Design review: a nanobody against a Fusobacterium RCK domain protein

The target is an RCK N-terminal domain-containing protein from Fusobacterium, and the sequence used here may be just one domain of it.

Target sequence: MQEKIKVLTIGDYKDSTLENYFKDNENIEFLELALNENTEKLNNKLSNRNVVFLRSNENNLEKLLEIGKALKEKEIITVTILEEKLVIENKEILEKSFNTIFPVTKKDNVENLLLELLKTIDNIVFGVCYINLD

The binder is a 118-residue nanobody (VHH), numbered sequentially along its chain rather than by an antibody scheme.

Starting sequence: QVQLVESGGGLVQAGGSLRLSCVVSGSISGTYRMGWYRQAPGKQRELVAAIFSRGTTFYVDSVKGRFTISKDNAKKTVYLQMNSLKPEDTADYFCNLYLYSDGPDSVWGQGTQVTVSS

Structure prediction before any mutation:
Amino acid sequence: MQEKIKVLTIGDYKDSTLENYFKDNENIEFLELALNENTEKLNNKLSNRNVVFLRSNENNLEKLLEIGKALKEKEIITVTILEEKLVIENKEILEKSFNTIFPVTKKDNVENLLLELLKTIDNIVFGVCYINLD
Amino acid sequence: QVQLVESGGGLVQAGGSLRLSCVVSGSISGTYRMGWYRQAPGKQRELVAAIFSRGTTFYVDSVKGRFTISKDNAKKTVYLQMNSLKPEDTADYFCNLYLYSDGPDSVWGQGTQVTVSS
């Protein structure tokens, strides 16, 4: 697959700034999943060669975990960004759904953090040298 | 403001069953996860099972297939049905409420002892 990095937004959340920044990028694809949908809608878009950044509003954590678990069971690498206290207090549950979690605090701008993470991964994975980011 | 009261612990023979109850007093606003944790003497507290506000459940591998978490919203009660009990299930069992929609917050009960004799 040409795009190795997928950004999957669950629910009605959308950040046009992030999508506009990467609109011409061949390495990153943006995907959406409604709350009433499941991963089967994405079967032709996802494989175990992808890294998937999952995003949702905080009120949709249960759906986020459901989708993350389904993808991880297919051996797809799953990554998310969650509030630090939530990560600390729910580690065992979260590990069933995510390979990597970037903890943030209330002071962090989560949208900017995701932008900088995606820029960094794009530069390292597809730049001058190959580095294992995990 | 929110308080959790556990009940249902006791002494039981290996292979037996117990049902733990956790009654929630007060009002819960937003999305949440209820969980049962256990702590054996000299060990760290560990998650056993969890149930989310919309009913999604989670179990650690050591209890999967033997324990069932459920809830009754009308009674504000979360249950842990423990079947095929083993001596290694002996522990203090704690109910936990985690609120995550308005900033993470955690509430704990005082625990109920389960002793499984061989």

The site on the target is mostly helical. One stretch supplies Leu61, Glu62, Leu65, Glu66 and Lys69, and another supplies Lys85, Leu86, Glu89, Asn90, Glu92, Ile93, Lys96 and Ser97. Loop residues Glu58 and Asn59 complete a surface that mixes hydrophobic and charged side chains.

Every structure and outcome here is a computational prediction, and none comes from an assay. Each step makes substitutions in the reference, meaning the best design so far, and is compared with it.

1. F52H underperforms by a wide margin in silico. The binder's Phe52, in CDR2, packs against the target's Glu62, Leu65 and Ile93, spanning both helical stretches. With histidine, the nanobody cannot be placed reliably on the target. A smaller, more polar ring is probably a poor partner for the leucine and isoleucine. The starting design remains the reference.

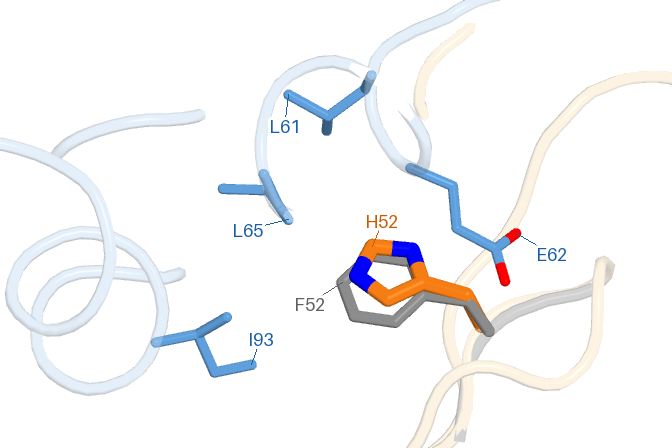
F52H laid onto the reference pose near target Leu61, Glu62, Leu65 and Ile93, with the old side chain gray, the new one orange and the target's residues blue. These views use one predicted model apiece and draw its polar contacts as dashes; a bond that most other predictions lack is treated as absent in the text.

2. With F52Y/G55Y/T56R/Y98F, predicted affinity decreases sharply. Besides Phe52, this replaces CDR2's Gly55 and Thr56, both hydrogen bonded to the target's Glu62, and CDR3's Tyr98, which rests on the target's Leu86, Glu89 and Asn90. Arginine might seem a natural partner for Glu62, but no dependable pose emerges. The set is dropped, and the loss cannot be assigned to any one member.

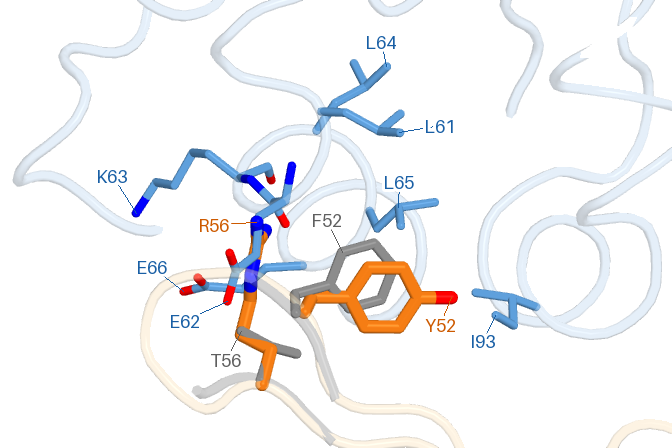
F52Y and T56R laid onto the reference pose, along target Leu61 through Glu66 and Ile93.

3. R33V ranks far worse. In the reference, Arg33 of CDR1 hydrogen bonds to the target's Asn90. Valine is short and has no side-chain donor, and the binding mode becomes uncertain. Losing that polar link is a plausible cause, and Arg33 stays.

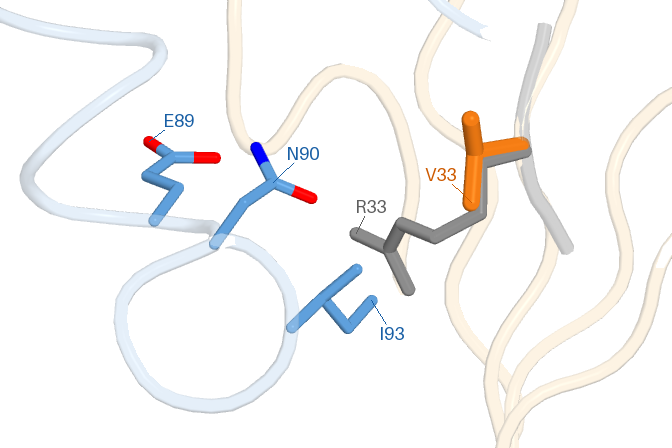
R33V laid onto the reference pose, facing target Glu89, Asn90 and Ile93.

4. F52M/G55P/G103Y/P104V makes the modelled interaction much weaker. In CDR2, the aromatic ring at 52 is lost, and proline removes the backbone NH at 55, a position whose backbone bonds to the target's Glu62. In CDR3, Gly103 only grazes the target's Lys106, while Pro104 packs against the target's Glu83 and Lys85. The variant has no trustworthy pose, so these effects cannot be separated, and none of the substitutions is kept.

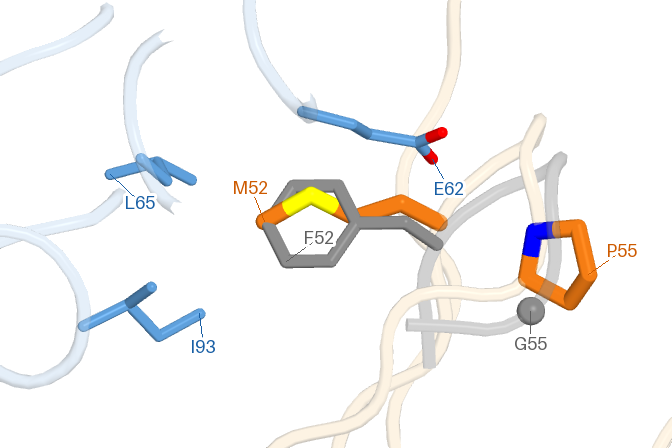
F52M and G55P beside target Glu62, Leu65 and Ile93.

5. The predicted effect of Y100R is negative. The binder's Tyr100, in CDR3, lies against the target's Leu61, whereas arginine finds no lasting contact. Elsewhere, binder Ser53 gains a hydrogen bond to target Glu62 and binder Tyr98 gains one to the backbone of target Glu89, while binder Ser106 loses its bond to Glu89. The new bonds apparently do not make up for what is lost, and Tyr100 is retained.

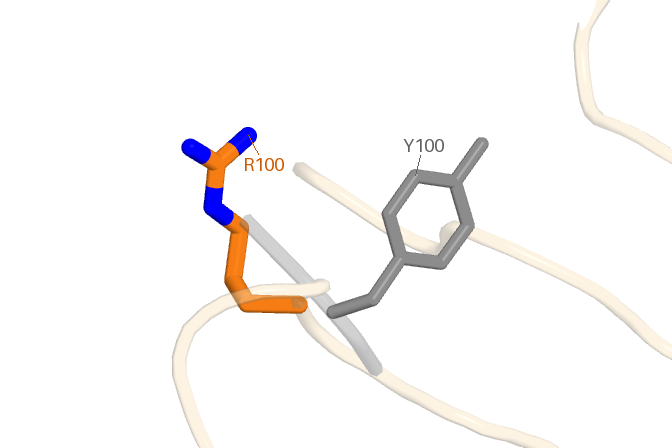
Y100R, with the old binder laid onto the new pose and no target residue near enough to be drawn.

6. T56H/F58K/Y98T/S101K ranks much worse and is discarded. The binder's framework-adjacent Phe58, in CDR2, packs against the target's Ile93 and Lys96, so lysine here could both weaken hydrophobic packing and bring like charges together. The contacts of binder Thr56 and Tyr98 are also at stake, while Ser101 only brushes the target's Glu58 and Asn59. With the pose unresolved and several changes made together, the cause remains open.

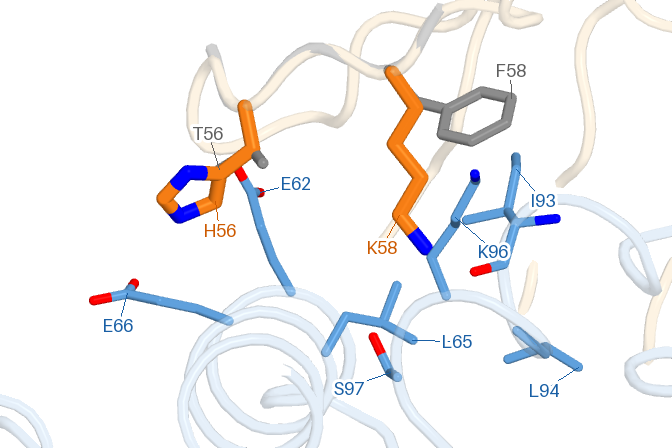
F58K and T56H laid onto the reference pose, with target residues including Glu62, Leu65, Glu66, Ile93 and Lys96.

7. G55R leaves predicted affinity about the same. The binder's Gly55 makes a backbone hydrogen bond to the target's Glu62, but arginine makes only glancing contact and forms no salt bridge. Binder Thr57 gains a backbone hydrogen bond to target Lys69, and binder Tyr100 gains packing on target Leu86 and a hydrogen bond to Asn90. Binder Ser106 loses its bond to target Glu89. Gains and losses seem to cancel, and the reference is unchanged.

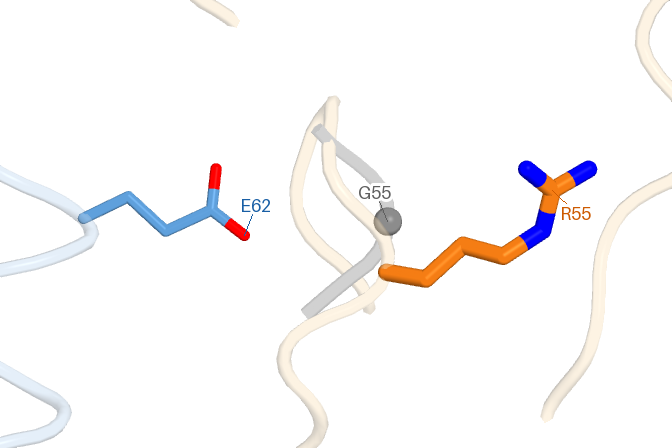
G55R next to target Glu62.

8. S101G is essentially neutral in silico. The binder's Ser101 sits at the edge of the interface, just reaching the target's Glu58 and Asn59, and glycine keeps a faint contact with Glu58. The serine side chain appears to contribute little. The substitution is not adopted at this step.

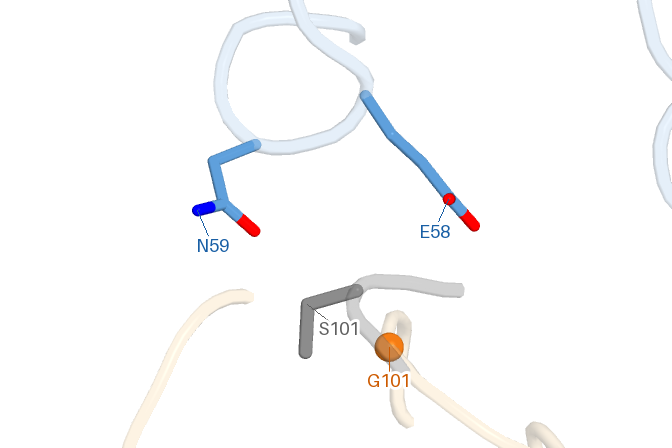
S101G near target Glu58 and Asn59.

9. Y100H ranks level with the reference, which stays in place. Histidine packs against the target's Leu61 just as the binder's tyrosine does. Taken with the arginine result in step 5, this suggests that the position benefits from a flat ring against the leucine and does not need the tyrosine hydroxyl.

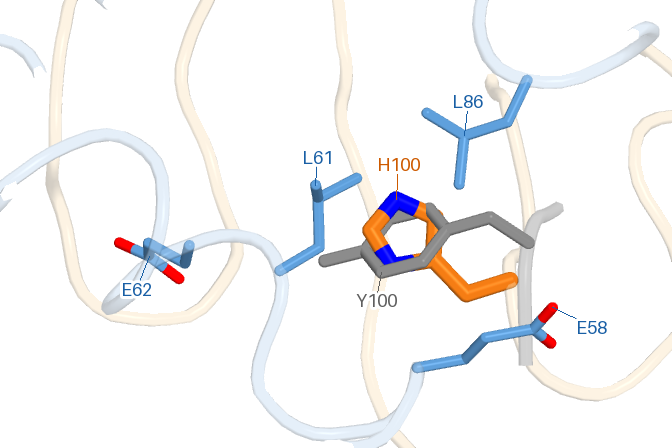
Y100H among target Glu58, Leu61, Glu62 and Leu86.

10. R33I underperforms in silico and is set aside. Isoleucine offers more hydrophobic bulk than the valine of step 3, but it cannot replace the hydrogen bond from binder Arg33 to target Asn90, and the pose is again uncertain. Both results point to a need for length and hydrogen-bond donors here.

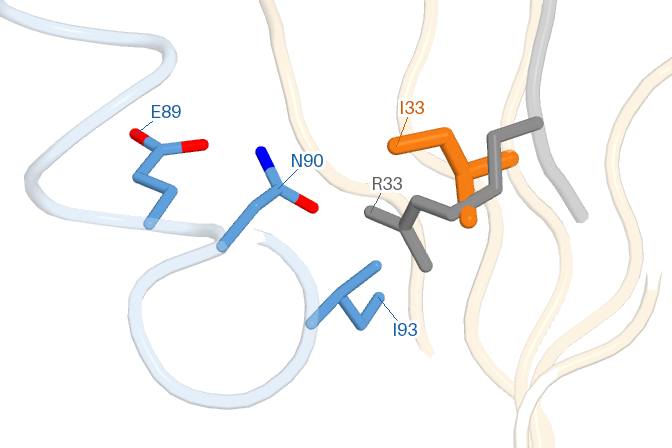
R33I opposite target Glu89, Asn90 and Ile93.

11. With T56Y, predicted affinity increases greatly. The binder's Thr56 engages only the target's Glu62. Tyrosine gives up the side-chain hydrogen bond but keeps the backbone one, and its packing extends from Glu62 to Leu65 and Glu66. Covering more of this helix with a broad ring probably outweighs the lost bond. Binder Arg33 also gains a hydrogen bond to the backbone of target Glu89, and binder Tyr100 reaches target Leu86, although binder Lys64 now sits near the like charge of target Lys96. This variant becomes the reference.

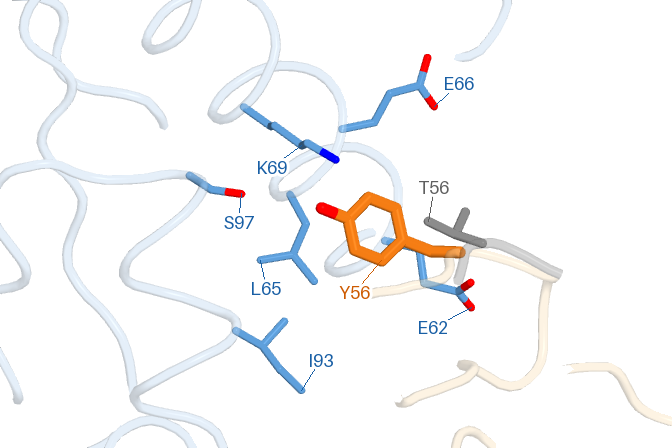
T56Y with target Glu62, Leu65, Glu66, Lys69, Ile93 and Ser97.

12. G55I has a strongly negative predicted effect, so Gly55 stays. The binder's glycine bonds through its backbone to the target's Glu62, and with isoleucine no convincing pose is found. Arginine was tolerated in step 7, on the earlier reference, so size alone is an unlikely explanation. A side chain that branches next to the backbone may fit this part of the loop poorly.

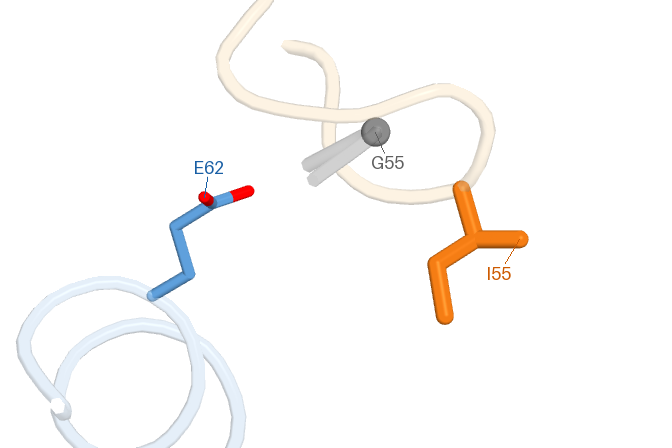
G55I laid onto the reference pose beside target Glu62.

13. The modelled interaction gets far weaker with Y56H. The binder's Tyr56 covers the target's Glu62, Leu65 and Glu66, while the histidine variant cannot be positioned with confidence. The smaller, more polar ring may provide neither tyrosine's broad packing nor the particular hydrogen bond that threonine made. Unlike position 100, this one does not accept histidine for tyrosine, and Tyr56 is kept.

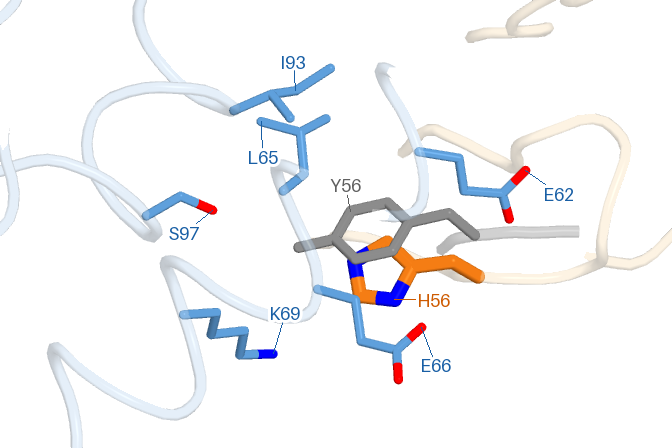
Y56H with target Glu62, Leu65, Glu66, Lys69, Ile93 and Ser97.

14. P104S outperforms the reference in silico and replaces it. By now the binder's Pro104 only skims the target's Lys85 and Glu89, and serine likewise makes only slight contact with Lys85. The larger changes are nearby: binder Tyr98 gains packing on Lys85, and binder Asp105 forms a salt bridge with it, while also approaching the like charge of Glu89. Removing proline's constraint may let CDR3 settle more favorably against this helix.

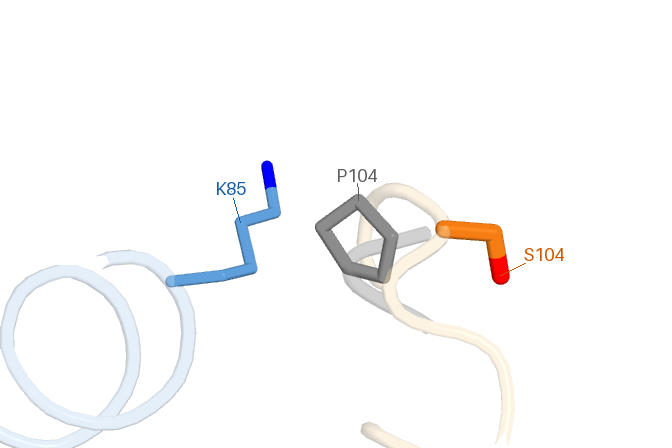
P104S near target Lys85.

15. F58Y/L99F/S101G/D105Y ranks better and is carried forward. The binder's Tyr58 packs against the target's Glu92, Ile93 and Lys96, as Phe58 does in the reference. In CDR3, position 99 has no persistent target contact before or after, and Gly101 lightly touches the target's Glu58 and Asn59. Tyr105 makes no stable contact, so both the salt bridge to target Lys85 and the possible repulsion from Glu89 disappear. Binder Tyr56 extends its packing to target Lys69, while binder Tyr98 leaves Lys85. These contacts do not clearly explain the gain, and no single substitution can be credited.

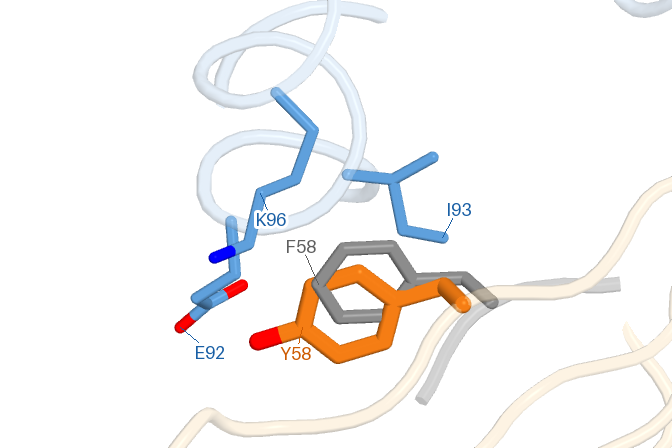
F58Y against target Glu92, Ile93 and Lys96.

The best design overall is the product of step 15, carrying T56Y/F58Y/L99F/S101G/P104S/D105Y. It ranks far better than the start, and its interface is predicted with confidence.

Final sequence: QVQLVESGGGLVQAGGSLRLSCVVSGSISGTYRMGWYRQAPGKQRELVAAIFSRGYTYYVDSVKGRFTISKDNAKKTVYLQMNSLKPEDTADYFCNLYFYGDGSYSVWGQGTQVTVSS

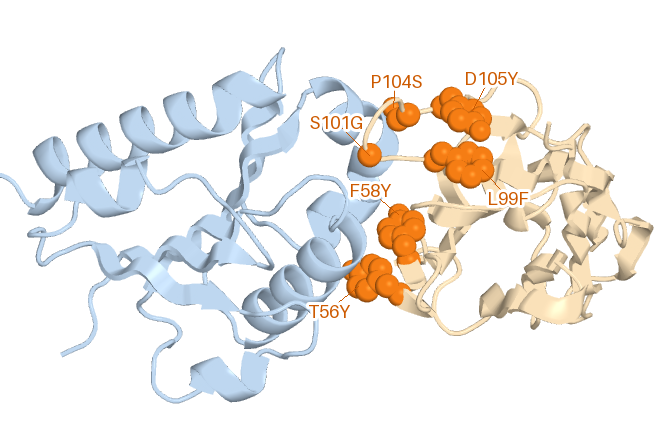
The whole final complex, with the target pale blue, the binder pale orange and the side chains that differ from the start as orange spheres.

For this target, the predictions favor an aromatic CDR2 laid across the two helical stretches. Binder Phe52 spans the target's Leu65 and Ile93, Tyr56 follows the helix from Glu62 to Lys69, and Phe or Tyr at 58 covers Glu92, Ile93 and Lys96. Tyrosine at 56 gives the largest predicted gain from a single substitution. The backbone of binder residues 54 to 56 hydrogen bonds to the target's Glu62, with glycine the safest choice at 55.

Around this core, the predictions favor keeping binder Arg33, which bonds to the target's Asn90 and the Glu89 backbone, and a ring at 100, Tyr or His, against the target's Leu61. Binder Leu47 on target Ile93, Tyr98 on target Glu89 and the salt bridge from Asp61 to target Lys96 are present in both the first and final designs, though none is tested alone. Binder positions 101 and 104 make little contact and leave room for change, with serine preferred to proline at 104.

The predictions argue against histidine at binder positions 52 and 56, valine or isoleucine at 33, isoleucine at 55 and arginine at 100. Despite the many glutamates at the site, no variant that adds arginine or lysine improves the ranking, so the models favor extending aromatic packing over adding positive charge.